Editing a helical minibinder against adenosylcobinamide kinase

The starting design is a 68-residue minibinder that rests two helices against loops and strands of adenosylcobinamide kinase from Eubacteriales. All structures and binding effects here are computed, and none has been tested in the lab.

The target sequence is: MKLIVGGMAQGKTAYLQKMAPRAVQNMADGRKWDWTSGEKPAAISHLEELIRRLLAEQEEPIAWLERYVKGSPKTVFLCTEVGNGIVPMKREERDWRETVGRACCMLAKQAHCVVRVSCGIGIVIKGEWQ

The starting binder is: SREEYEELLRQLSDFIAFLREVIAFLAYLIAKGSSISLIQEAYNNQKAAYRKMMAEIEEAIEKVEASN

The binder's first helix runs from the target's loop around Ile86, past Met8 and Ala9, to a greasy patch formed by Cys119, Ile121 and Ile123. The second helix also leans on that patch and reaches the target's Met8. Each mutant is built from, and compared with, the best design so far, called the template.

The first mutant combines D14P and Y28F in the first helix, where Asp14 rests on the target's Met8 and Tyr28 grazes its Ile123. Following these edits, predicted binding is reduced. Both contacts persist, so the cost may come from proline straining the helix.

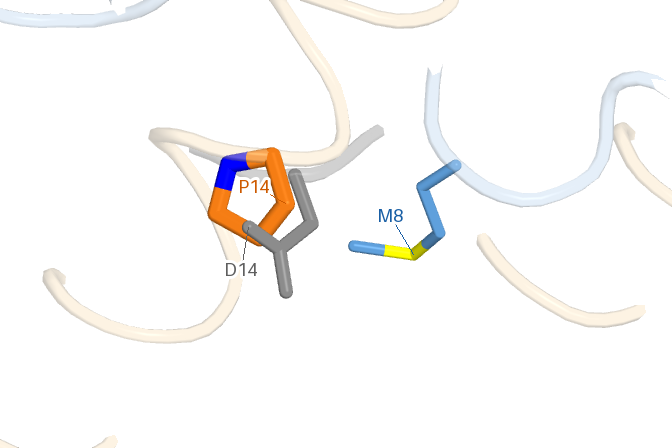
D14P beside the target's Met8, with the old side chain gray, the new one orange and target residues blue. The close-ups each come from a single predicted structure, whose polar contacts are dashed; the discussion ignores those that don't recur across predictions.

Next come D14E and F25V. Asp14 meets the target's Met8, while Phe25, also in the first helix, covers its Ser118, Cys119, Ile121 and Ile123. The binder is now expected to bind far less readily. No reliable bound arrangement emerges, and losing the broad ring seems a likelier cause than lengthening the acid.

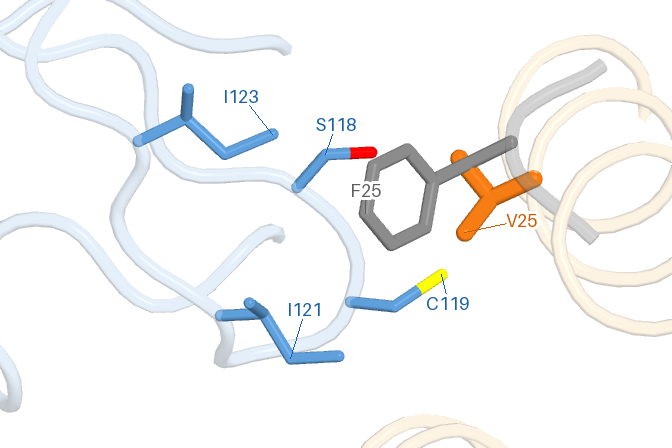
F25V with the target's Ser118, Cys119, Ile121 and Ile123.

V22I and N45H change one residue in each helix. Both originals touch the target's Cys119, and Asn45 hydrogen-bonds to its backbone. Carrying the pair, the binder is severely impaired in modeled binding. Its placement becomes uncertain, perhaps because larger side chains crowd that loop.

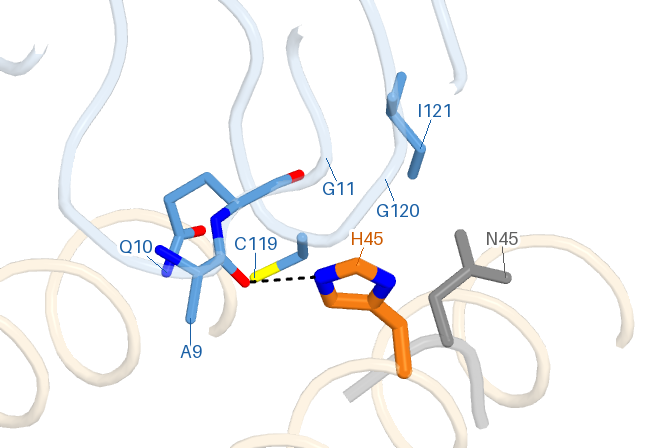
N45H among the target's Ala9, Gln10, Cys119 and Gly120.

A17P and A42W replace Ala17, which lies against the target's Asn84, and the second helix's Ala42, which brushes the target's Cys119 and Ile121. Following these edits, predicted binding is greatly reduced. The binder finds no convincing position; a proline kink, tryptophan's bulk or both could be responsible.

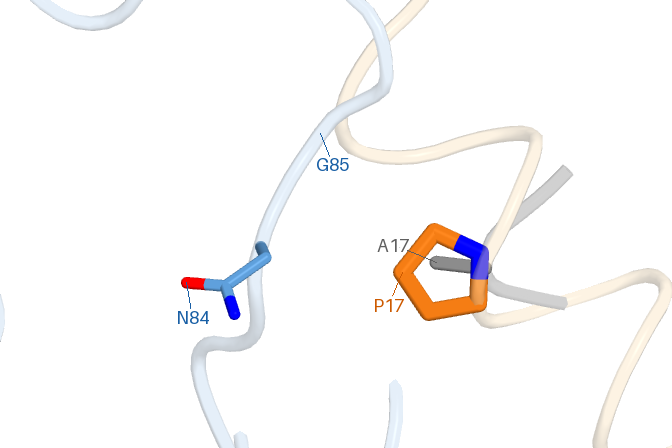
A17P beside the target's Asn84 and Gly85.

In A27K with M53F, Ala27 has no lasting contact, while Met53 in the second helix touches the target's Met8. The binder is now predicted to bind more readily, and this mutant becomes the template. Phe53 keeps that contact, Lys27 stays clear, and Tyr28 settles onto the target's Ile123. A rigid ring may cover the target's methionine better, though neither edit is tested alone.

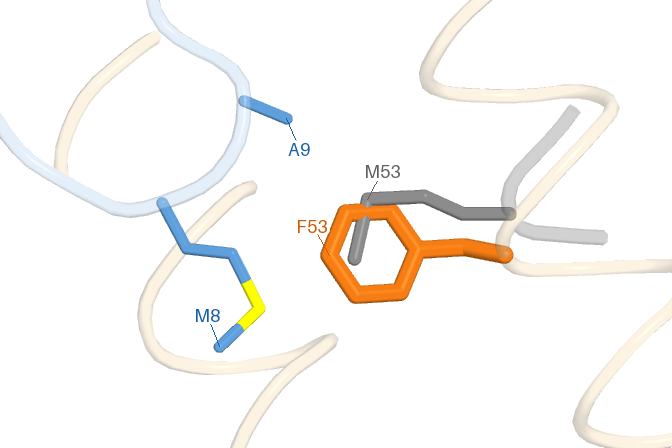
M53F with the target's Met8 and Ala9.

Q46G removes a second-helix side chain that hydrogen-bonds to the backbone of the target's Ala9 and touches its Cys119. Carrying Q46G, the binder is improved in modeled binding, and the edit joins the template. Gly46 makes no lasting contact, but Phe18, Glu41 and Phe53 gain packing against the target's Gln10, Ile121 and Ala9, respectively. The freed space may let the helices sit closer, outweighing the lost bond.

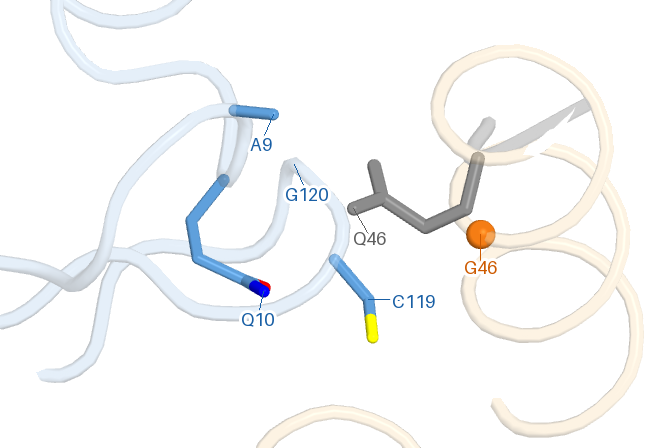
Q46G with the target's Ala9, Gln10, Cys119 and Gly120.

F25N and F53M replace the rings lying on the target's Cys119 patch and on its Met8 and Ala9. Following these edits, predicted binding is sharply reduced, with no dependable complex. Met53 was tolerated at the start, so suspicion falls mainly on putting polar asparagine against a greasy surface.

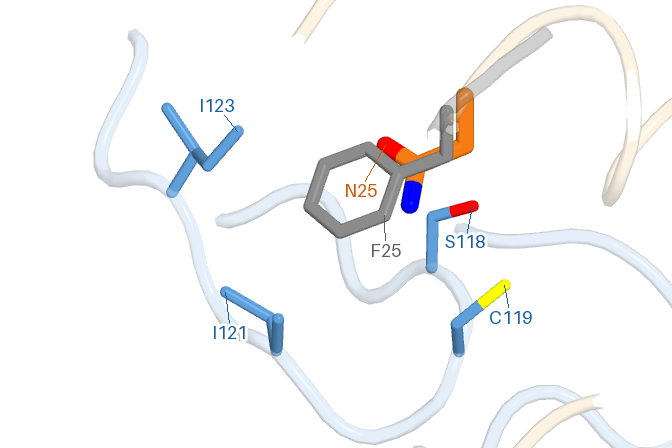
F25N facing the target's Ser118, Cys119, Ile121 and Ile123.

E21Q neutralizes a first-helix glutamate that hydrogen-bonds to the target's Gly7 backbone and Ser118, close to its like-charged Glu81. The binder is expected to bind about as before, and the template stays. Gln21 keeps those bonds and adds another to the target's Val117 backbone. The position apparently needs hydrogen bonding more than charge.

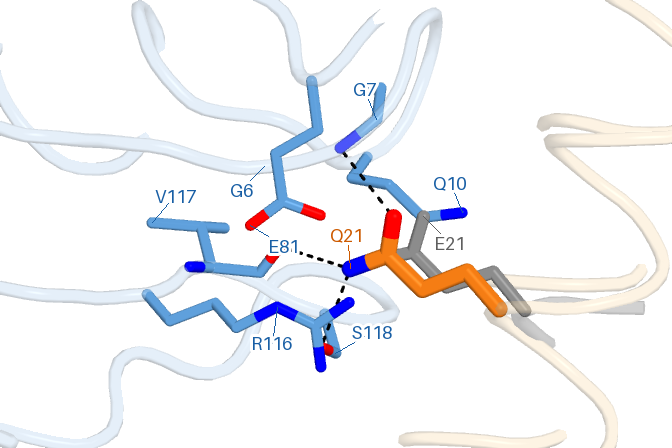
E21Q among the target's Gly7, Glu81, Val117 and Ser118.

E41H alters a second-helix residue resting on the target's Ile121. Carrying it, the binder is impaired in predicted binding. His41 touches the same residue, so the contacts do not explain the loss.

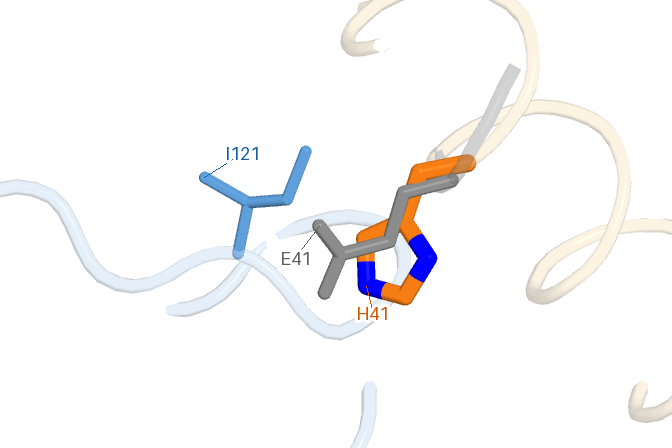
E41H beside the target's Ile121.

A42V enlarges the alanine that skims the target's Cys119 and Ile121. Following this edit, modeled binding is greatly reduced. Val42 presses on the target's Cys119, but Phe18 and Glu41 lose the contacts gained with Q46G. The branched side chain probably props the surfaces apart.

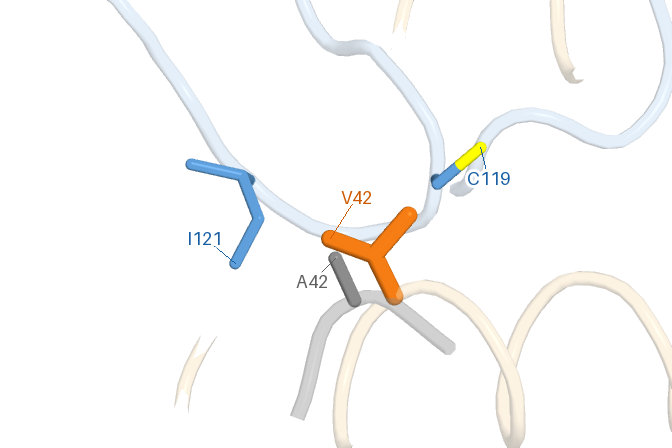
A42V with the target's Cys119 and Ile121.

S13A and N45S shrink residues that hydrogen-bond to the target's backbone, Ser13 at Ile86 and Asn45 at Cys119. The binder is now predicted to bind less readily. Ser45 keeps its bond, whereas Ala13 only nestles against the target's Ile86 and Val87. The missing hydroxyl or a looser fit at position 45 could account for it.

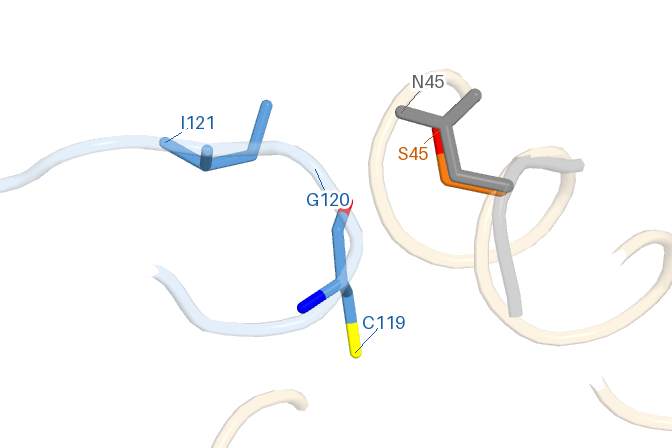
N45S with the target's Cys119, Gly120 and Ile121.

N45Y puts a ring in place of the amide bonded to the target's Cys119. Carrying it, the binder is badly impaired in computed binding. Tyr45 loses that bond and instead bonds to the backbone of the target's Ala9, Gln10 and Gly11. These new contacts seem a poor trade for asparagine's compact fit.

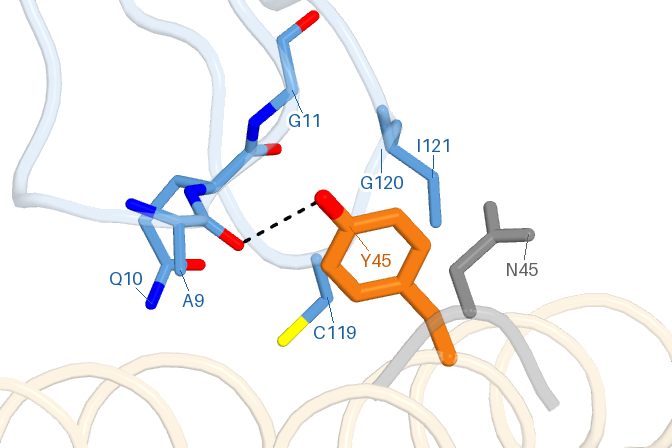
N45Y among the target's Ala9, Gln10, Gly11 and Cys119.

A42L again changes the alanine just within reach of the target's Cys119 and Ile121. Following it, predicted binding is steeply reduced, and the binder cannot be placed reliably. Together with valine and tryptophan, leucine suggests there is little room here.

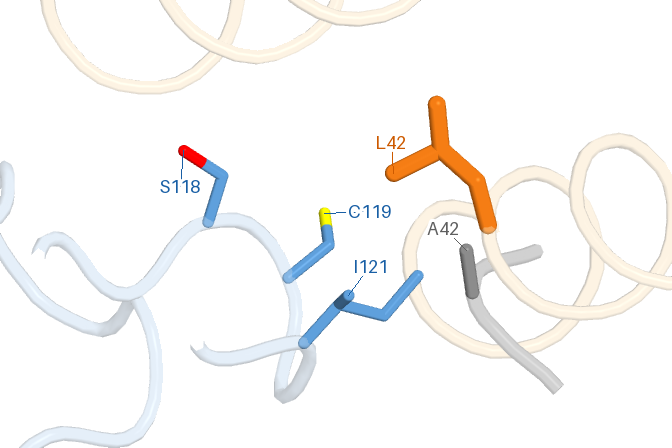
A42L near the target's Ser118, Cys119 and Ile121.

L9I reshapes a first-helix leucine lying on the target's Val87. The binder is expected to bind much as before, so the template is retained. Ile9 holds no steady contact, suggesting that this edge of the interface contributes little.

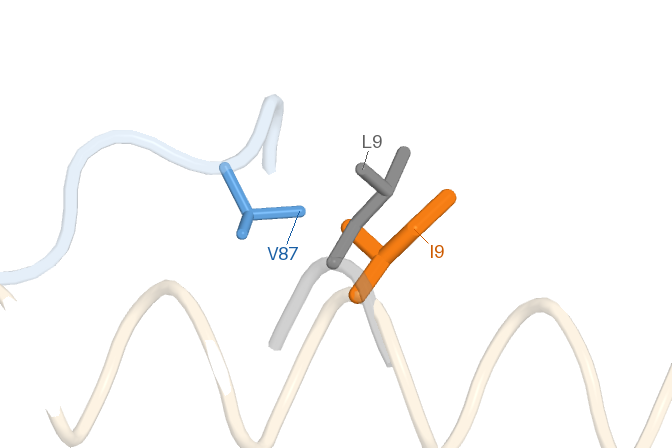
L9I near the target's Val87.

E6Y and N45Q change Glu6, which just reaches the target's Lys90, and the asparagine bonded to its Cys119. Carrying both, the binder is impaired in predicted binding. Tyr6 makes no lasting contact, and Gln45 touches the target's Cys119 and Gly120 without the hydrogen bond. The longer amide may overshoot, though E6Y could contribute.

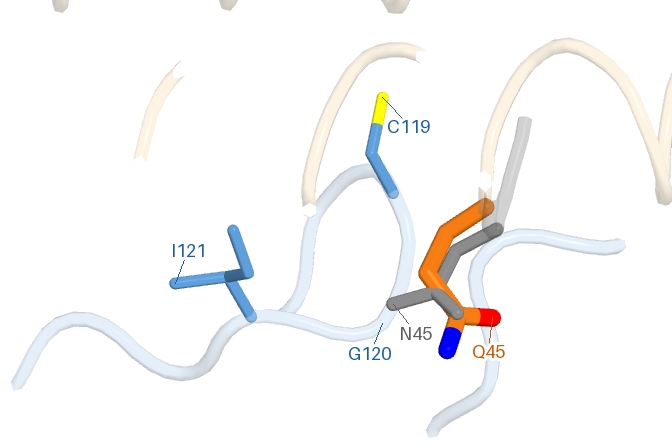
N45Q with the target's Cys119, Gly120 and Ile121.

F25N and N45H replace both the ring and the amide that meet the target's Cys119. Following these edits, modeled binding is greatly reduced. No trustworthy complex forms, plausibly because greasy packing and a backbone bond are disturbed together.

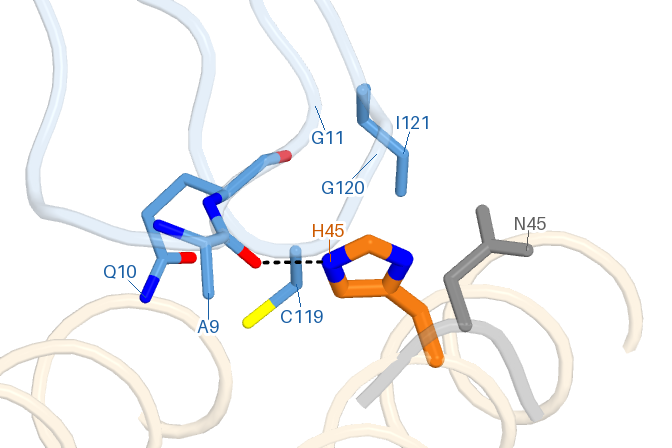
N45H near the target's Ala9, Gln10, Cys119 and Gly120.

V22S and A49P change Val22, which sits on the target's Cys119, and the second helix's Ala49, which grazes the target's Ala9. The binder is now predicted to bind more readily, and both edits enter the template. Ser22 hydrogen-bonds to the target's Gln10, while Pro49 keeps only the same faint contact. The new bond is a plausible cause, but proline might also adjust the helix.

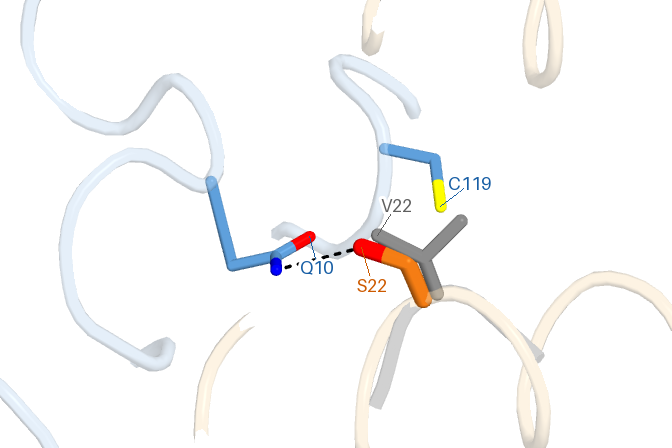
V22S with the target's Gln10 and Cys119.

F18M and F25Y edit the first-helix rings lying on the target's Ala9 and Gln10 and on its Cys119 patch. Carrying them, the binder is severely impaired in predicted binding, and its position is unresolved. Methionine may lack the needed flat face, or the patch may not accommodate tyrosine's hydroxyl.

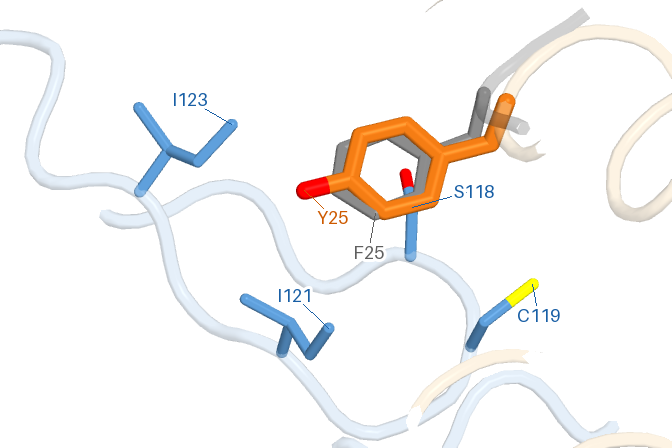
F25Y with the target's Ser118, Cys119, Ile121 and Ile123.

F25I and N45K swap the ring covering the target's greasy patch and the amide bonded to its Cys119. Following these edits, computed binding is sharply reduced, with no credible bound arrangement. Isoleucine probably covers less surface, and lysine may be too long to replace asparagine.

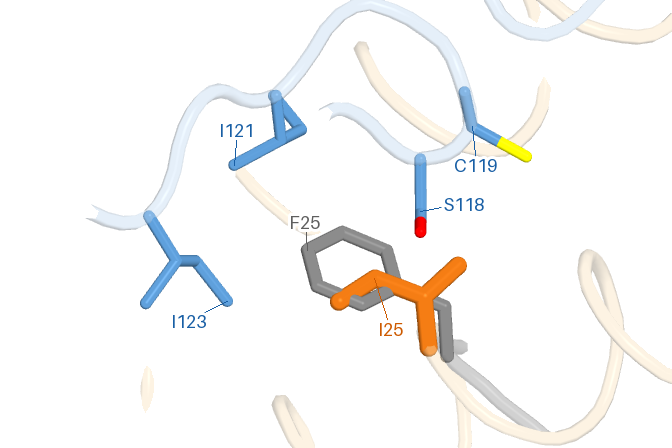
F25I facing the target's Ser118, Cys119, Ile121 and Ile123.

The best design carries V22S, A27K, Q46G, A49P and M53F, and is predicted to bind far better than the start, with a confidently modeled interface. Its sequence is: SREEYEELLRQLSDFIAFLRESIAFLKYLIAKGSSISLIQEAYNNGKAPYRKFMAEIEEAIEKVEASN

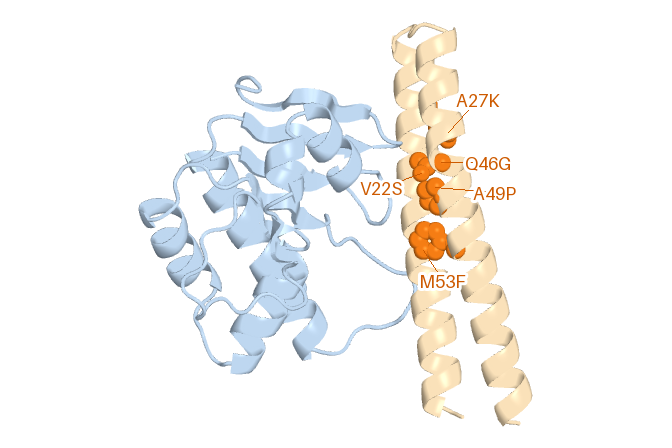
The final complex, with the target pale blue, the binder pale orange and side chains that differ from the start as orange spheres.

Against this target, the predictions favor phenylalanines at binder positions 18 and 53 over the target's loop from Met8 to Gln10, and at 25 over its Cys119 patch, where the binder's Tyr28, Leu38 and Glu41 add packing. Every mutant lacking Phe25 fares far worse, although each carries a second edit.

They also favor well-placed hydrogen bonds from the binder: serine at 13, glutamate or glutamine at 21, asparagine at 45, and serine at 22, tested only alongside Pro49. The second helix does best with alanine at 42 and glycine at 46, probably to allow a close approach. The changes to avoid are bulk at 42 or 45, histidine at 41 and, more tentatively, proline in the first helix.